The target is a SWIM-type domain-containing protein from Sphingomonadaceae.

Target sequence: MGAGHNEEKFKAAILLRSESKIWAEAKSEWELHLVYDDPSERACECGHQPIIQICVIRNKDNSNEAEVGNVCVHRFMKLASQRVLSVLKRVRWDLKKSLNPAALDLFARRGVISTEEKEDYLDYWRKRTNLTDEQKDQKNDINMRVIKYADEEAARLIANFAKHGLKPRL

Starting nanobody, numbered sequentially along the chain: QVQLQESGGGLVQPGGSLRLSCAASGTTFGSYLKGWYRQAPGKERELVASIFFTGKKSYAESVEGRFTISRDNVKNTLYLQMNSLKPEDTAMYYCRDLFSGSWGQGTQVTVSS

Backbone model:
């Protein structure tokens, strides 16, 4: 994508919703809130469309939200959205696969898993074999809770968009 | 890599029913997010129904209560049951697998008196 024009448009939209007017400071106000695939056509705040991989980002300082394309979030804000999207896709394909630290952090922040569950999972997330039965059971439970949450939130957001269009948070 | 083929379209009177099928072949057809889309003459393609990994379903407001999406993962087939059809449902209908991004060729549904 053309970096100059799309980048400026994306930054302007984020700055408008930020407390700081300085990009370096403003971008640190934001965190990844949710990721999902949207089968409908969507527009990024940068003007890029159609986008399928959607990131909901939330401003920690004022609770503003924006729905933006994964490419823009990755390039301009350096949030771990691509790592989260990729691992969710993998786990949906095979529930025996492991979430990564980026996804575990996100879903712990969202309250889907506890901090303790996140720390337990981090002990085994890189293992290909030799998980205990307890670790296998915990992994399956956490993976399914995460996927269920992500699917339910995505369905709600997609239905809401189809009914009302974009919902900027200002 | 996933190849999709829609079938089940045709001409039907208002109030009638049709069941669309989307058969998949290839190496990657599973429970990942799938959808039915339609494109009426002179209009942009729109999402009609989707089904998620968990089986959660979502519908466009214009078809809710009349259309039902379902899947059979053993047969690698996605379905759209369309009841109480209206002339405004006339369109080319497409299935899509969001894992691969693949589209089908489409099947025509025509609702006219």
């Amino acid at each position: 994508m053309g970096a100059g024009h799309n980048e400026e448009k994306f930054k302007a939209a984020i700055l408008l919703r930020s407390e700081s007017k300085i990009w370096a400071e403003a971008k640190s106000e934001w965190e990844l809130h949710l990721v999902y695939d949207d089968p409908s056509e969507r527009a990024c705040e940068c003007g890029h469309q159609p986008i399928i991989q959607i990131c909901v980002i939330r401003n920690k300082d004022n609770s503003n939200e924006a729905e933006v394309g994964n490419v823009c979030v990755h390039r301009f804000m350096k949030l771990a959205s691509q790592r989260v999207l990729s691992v969710l896709k993998r786990v949906r394909w095979d529930l025996k696969k492991s979430l990564n630290p980026a996804a575990l952090d996100l879903f712990a922040r969202r309250g889907v898993i506890s901090t303790e569950e996140k720390e337990d999972y981090l002990d085994y997330w890189r293992k290909r074999t030799n998980l205990t039965d307890e670790q296998k059971d915990q992994k399956n439970d956490i993976n399914m809770r995460v996927i269920k949450y992500a699917d339910e939130e995505a369905a709600r957001l997609i239905a809401n968009f189809a009914k009302h269009g974009l919902k900027p948070r200002l | 890599q996933v190849q999709l083929q829609e079938s089940g379209g045709g001409l039907v009177q208002p109030g009638g029913s049709l069941r669309l099928s989307c058969a998949a072949s290839g190496t990657t057809f599973g429970s990942y997010l799938k959808g039915w889309y339609r494109q009426a003459p002179g209009k942009e393609r729109e999402l009609v129904a989707s089904i998620f990994f968990t089986g959660k379903k979502s519908y466009a407001e214009s078809v809710e209560g009349r259309f039902t999406i379902s899947r059979d993962n053993v047969k690698n087939t996605l379905y759209l049951q369309m009841n109480s059809l209206k002339p405004e449902d006339t369109a080319m209908y497409y299935c899509r697998d969001l894992f691969s991004g693949s589209w089908g060729q489409g099947t025509q549904v025509t609702v006219s008196s």

All structures and binding effects here are computed rather than measured, and could be mistaken.

## Round 1: K56A and F99Y

At first pass, K56A with F99Y seems to help predicted binding. The starting nanobody has no reliable placement on the target. Now Ala56 in its CDR2 loop rests against target Asp151 and Glu152, and Tyr99 in CDR3 meets target Lys89. Neither swap can take the credit alone, and both enter the baseline, the best design so far.

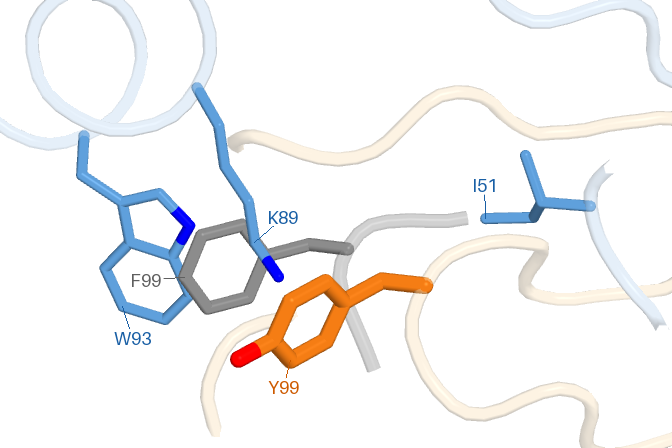
F99Y near target Ile51, Lys89 and Trp93, with the old side chain gray, the new one orange and target residues blue. Here and below, any dashes link polar atoms that lie close in one sampled model; the discussion ignores those that don't recur across predictions.

## Round 2: S58V

Applied to this binder, S58V is predicted to benefit binding. Ser58 in CDR2 only grazes target Ala155 and Ile158, whereas valine settles against both, probably because its methyl groups suit this nonpolar helix surface. Binder Ser50 also gains contact with target Pro39, and the binder's Phe53 backbone hydrogen-bonds to target Asp151. Val58 joins the baseline.

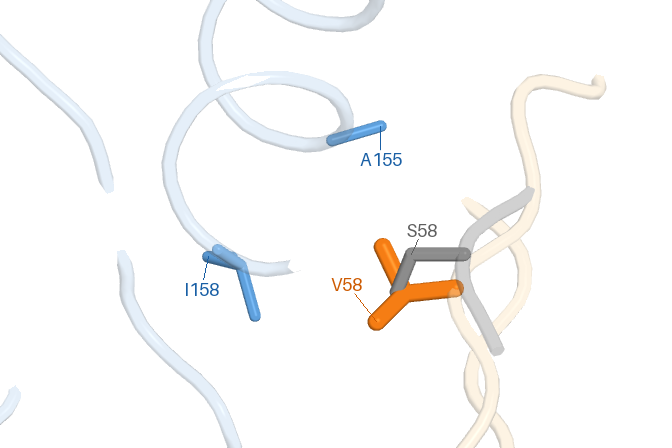
S58V beside target Ala155 and Ile158.

## Round 3: S31K

The S31K variant's predicted affinity is maintained. Ser31 in CDR1 merely brushes target Arg92, and lysine finds no lasting partner, so little appears to be at stake here. The baseline stands.

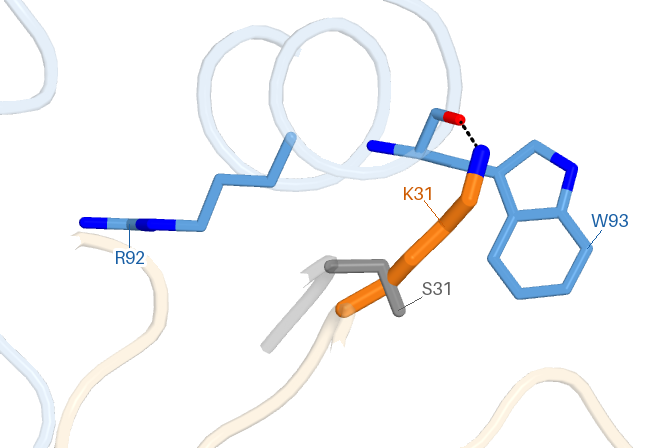
S31K near target Arg92 and Trp93.

## Round 4: F52K and T54R

Computed against the baseline, F52K with T54R is strongly negative for binding. In CDR2, Phe52 covers target Asp151, Ala154, Ala155 and Ile158. Its neighbor Thr54 touches target Ile147 and Lys148 and hydrogen-bonds to Asp151 through both backbone and side chain. The variant can no longer be placed reliably. Long, charged side chains plausibly fit this close-packed surface poorly, despite the acid nearby. Both swaps are dropped.

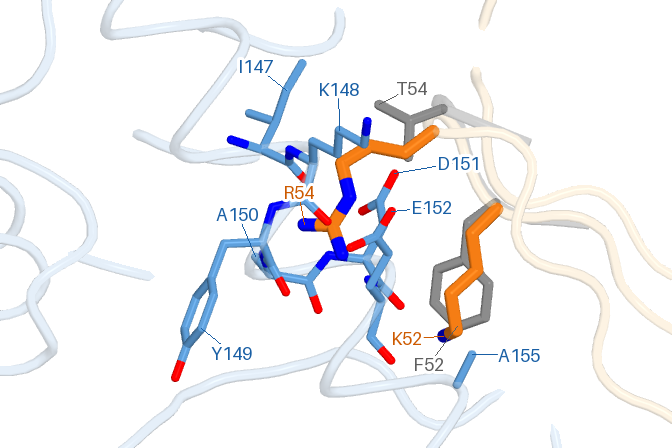
F52K and T54R, laid onto the earlier design's pose, near target Ile147, Lys148, Asp151 and Ala155.

## Round 5: S31Y, F53D and A56L

Together, S31Y, F53D and A56L seem to hurt predicted binding badly. Phe53 in CDR2 lies against target Arg92 and Ile147, but aspartate loses these contacts and the backbone bond to Asp151. Binder Ser50 and Thr54 lose packing too.

There are gains: binder Tyr31 reaches target Trp93, Leu56 meets target Glu152 and Ala155, and binder Tyr32 and Arg45 engage target Asp37 and Glu41, respectively. Trading a ring for an acid near Asp151 is a plausible culprit, though not isolated. The baseline stays.

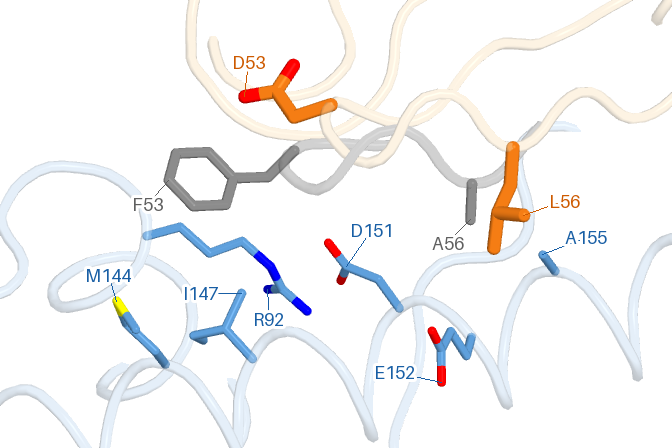
F53D and A56L near target Arg92, Ile147, Asp151, Glu152 and Ala155.

## Round 6: T54S

T54S is predicted to be beneficial for binding. Serine keeps threonine's backbone and side-chain hydrogen bonds to target Asp151 but gives up packing against Ile147 and Lys148. Meanwhile, binder Phe53 gains contact with target Leu95. Removing a methyl group may let the loop seat better while preserving the useful hydroxyl. Ser54 is carried forward.

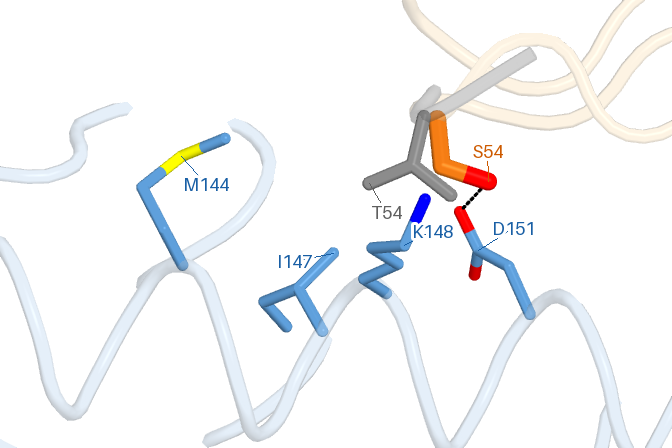
T54S beside target Ile147, Lys148 and Asp151.

## Round 7: A56R

The A56R variant's computed affinity decreases. Binder Ala56 sits against target Asp151, while arginine reaches Glu152 and Ala155 and forms a salt bridge with Glu152. These contacts alone do not explain the loss. The cost of ordering and desolvating a long side chain may outweigh the charge pairing. Alanine stays.

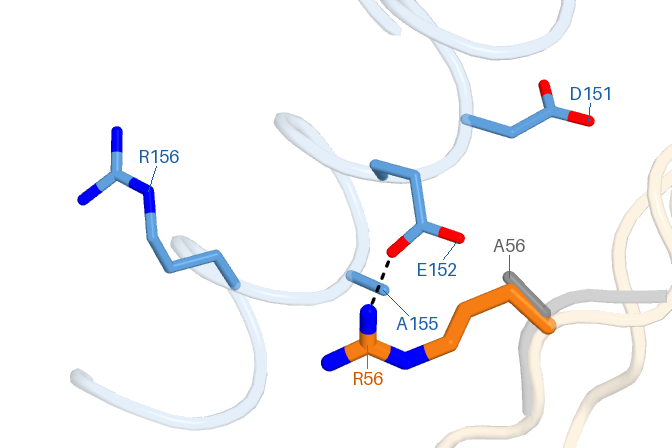
A56R near target Asp151, Glu152, Ala155 and Arg156.

## Round 8: F53G

Relative to the baseline, F53G computes as negative for binding. Glycine gives up the ring's contacts with target Arg92, Leu95 and Ile147, and the backbone bond to Asp151 fades to a faint touch. Binder Tyr32 also trades contact with target Trp93 for a hydrogen bond to Asp37. The ring probably both fills a nonpolar space and steadies the loop, and it stays.

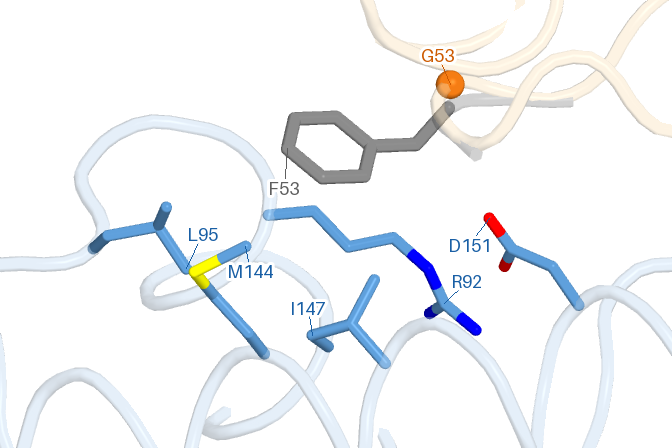
F53G near target Arg92, Leu95, Ile147 and Asp151.

## Round 9: Y32E, V58T and S102N

Y32E, V58T and S102N together seem neutral for predicted binding. In CDR1, glutamate loses Tyr32's contact with target Trp93. Thr58, shaped much like valine, still meets target Ala155 and Ile158. Position 102 in CDR3 makes no persistent contact either way. The swaps look tolerated, although opposing effects could cancel. None is kept.

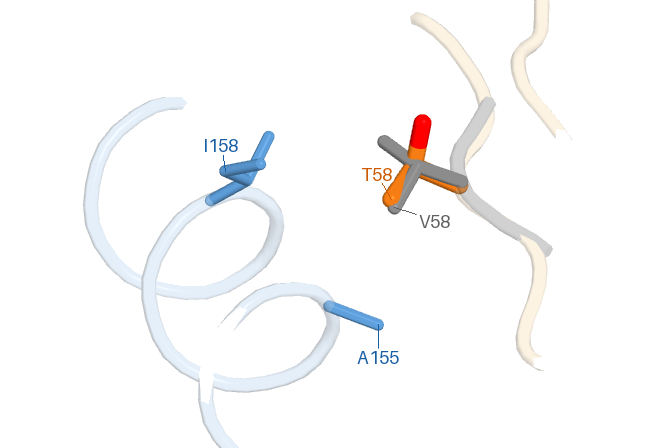
V58T beside target Ala155 and Ile158.

## Round 10: F52P

In this binder, F52P is predicted to be severely detrimental. Phe52 spans target Asp151, Ala154 and Ala155, and with proline the model finds no dependable binding position. This single swap suggests that position 52 is an anchor, although proline may distort CDR2 as well as remove the aromatic surface. The baseline holds.

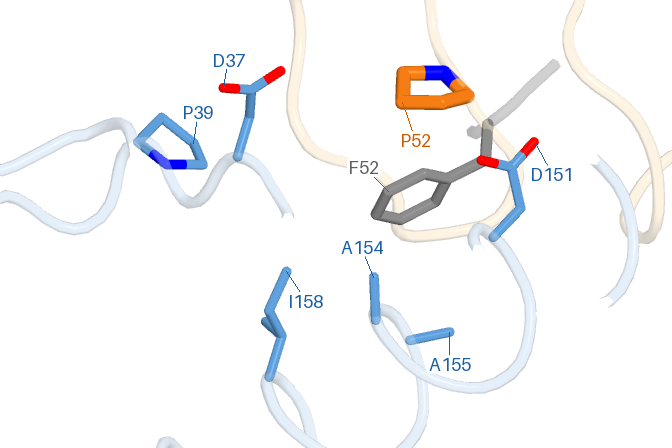
F52P near target Asp151, Ala154, Ala155 and Ile158.

## Round 11: T28K, S31K and F53W

With T28K, S31K and F53W, predicted affinity increases. Trp53 keeps phenylalanine's contacts with target Arg92, Leu95 and Ile147 and its backbone bond to Asp151. It adds a hydrogen bond to the Arg92 backbone, something the indole NH allows and a phenyl ring cannot.

In CDR1, Lys28 leans on target Trp93, which threonine only skimmed, while Lys31 remains unengaged. Binder Tyr32 leaves Trp93 and hydrogen-bonds to target Asp37. Trp53 and Lys28 are plausible contributors, but neither is isolated. All three swaps enter the baseline.

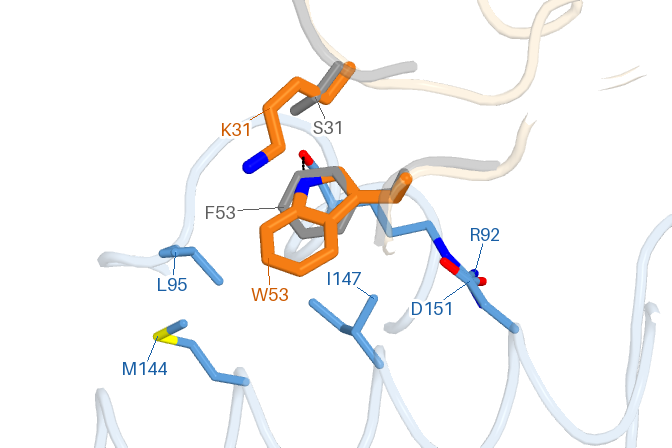
F53W and S31K, with target Arg92, Leu95, Ile147 and Asp151.

## Round 12: K28V, K57T and Y99L

Against the baseline, K28V, K57T and Y99L compute as negative for binding. Binder Val28 still touches target Trp93, and position 57 in CDR2 only grazes target Ala155 before and after. Leu99 keeps contact with target Lys89 and Trp93 but loses Tyr99's backbone hydrogen bond to Lys89. That loss may matter, though the effects cannot be separated. The set is discarded.

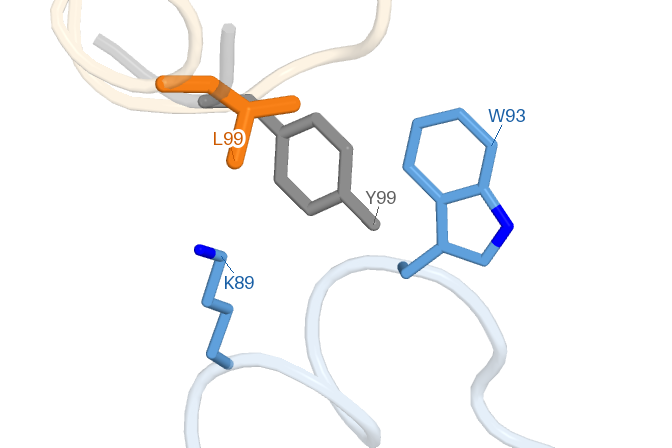
Y99L beside target Lys89 and Trp93.

## Round 13: L33W

L33W seems to hurt predicted binding. Leu33 in CDR1 rests on target Pro39, whereas tryptophan meets Asp37 instead. Binder Lys28 loses target Trp93, and binder Tyr32 loses its bond to Asp37 and its contact with target Lys89. The bulky ring probably displaces the loop, so leucine stays.

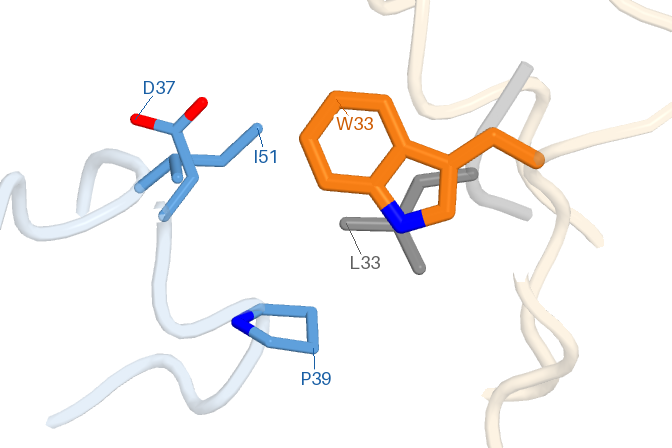
L33W near target Asp37, Pro39 and Ile51.

## Round 14: Y32E

On its own, Y32E is predicted to be neutral for binding. Binder Tyr32 hydrogen-bonds to target Asp37 and lies against Lys89 and Arg92. Glutamate replaces all this with a contact to target Trp93. As round 9 suggested, tyrosine's contacts here appear dispensable. The baseline is unchanged.

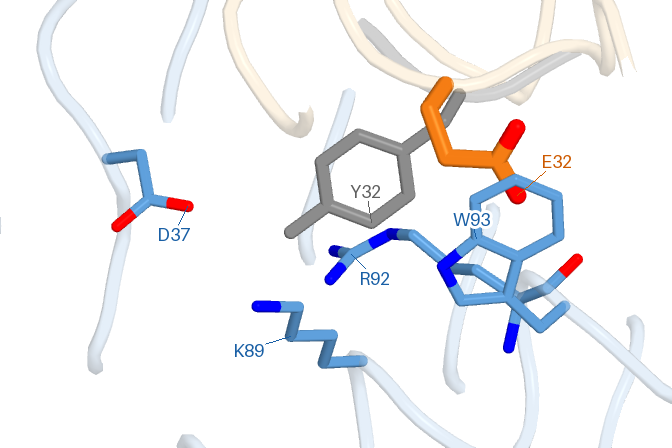
Y32E among target Asp37, Lys89, Arg92 and Trp93.

## Round 15: L33I, F52M and Y99F

The variant with L33I, F52M and Y99F falls sharply in computed affinity. Binder Ile33 loses target Pro39 and only brushes Asp37. Met52 keeps the same target partners, Asp151, Ala154 and Ala155, but lacks a flat, rigid ring. Phe99 still touches target Lys89 and Trp93, without the backbone bond to Lys89. Several losses of fit may add up, and none of these swaps is kept.

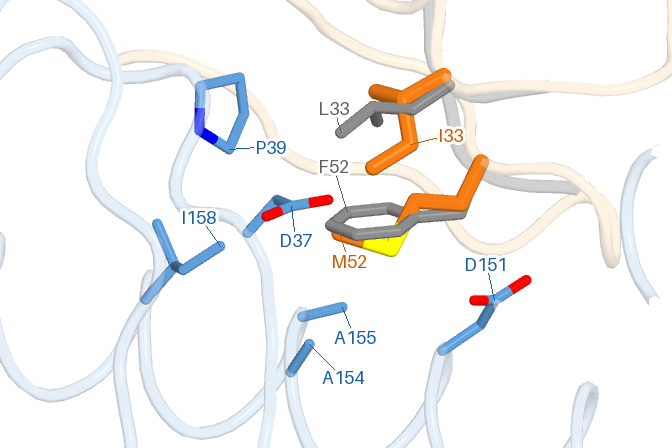
L33I and F52M near target Asp37, Pro39, Asp151, Ala154 and Ala155.

## Round 16: F52L, S54T and Y99W

Compared with the baseline, F52L, S54T and Y99W are strongly negative for predicted binding. The variant has no trustworthy placement. The swaps remove the ring against target Ala154 and Ala155, restore the less favored threonine beside Asp151, and enlarge the residue facing Lys89 and Trp93. Blame cannot be apportioned, but every variant that replaces binder Phe52 fares much worse. The baseline stays.

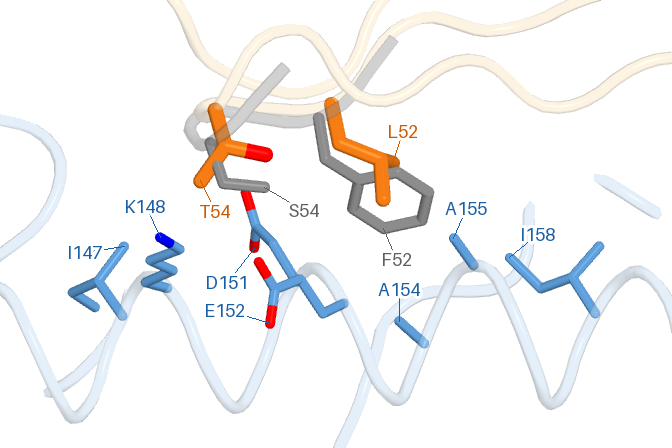
F52L and S54T near target Lys148, Asp151, Ala154 and Ala155.

## What the predictions favor

The best design comes from round 11 and carries T28K, S31K, F53W, T54S, K56A, S58V and Y99 from the F99Y swap. It has a confidently modelled interface and is predicted to bind far better than the start.

Final sequence: QVQLQESGGGLVQPGGSLRLSCAASGTKFGKYLKGWYRQAPGKERELVASIFWSGAKVYAESVEGRFTISRDNVKNTLYLQMNSLKPEDTAMYYCRDLYSGSWGQGTQVTVSS

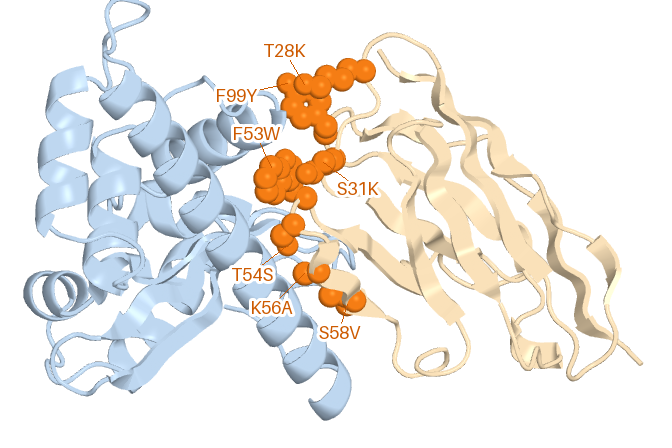
The final complex, with the target pale blue, the binder pale orange and side chains that differ from the start as orange spheres.

The predictions favor a CDR2 fitted closely to the target helix around Asp151. That means phenylalanine at binder position 52, a large aromatic at 53 reaching target Arg92, Leu95 and Ile147, and serine at 54 bonding to Asp151. Alanine suits position 56, and a compact branched residue at 58 covers target Ala155 and Ile158.

Elsewhere, the favored design sets binder Tyr99 against target Lys89 and Trp93, with Lys28 also on Trp93. Binder Leu33 meets target Pro39 alongside Tyr37, Leu47, Ser50 and Leu98, and binder Arg96 forms a salt bridge with target Glu41. Of those surrounding Pro39 or pairing with Glu41, only Leu33 has been tested by a swap.

Binder positions 31 and 32 look permissive. The predictions argue against replacing Phe52, removing the ring at 53, adding bulk at 33, or lengthening 56 just to gain a salt bridge.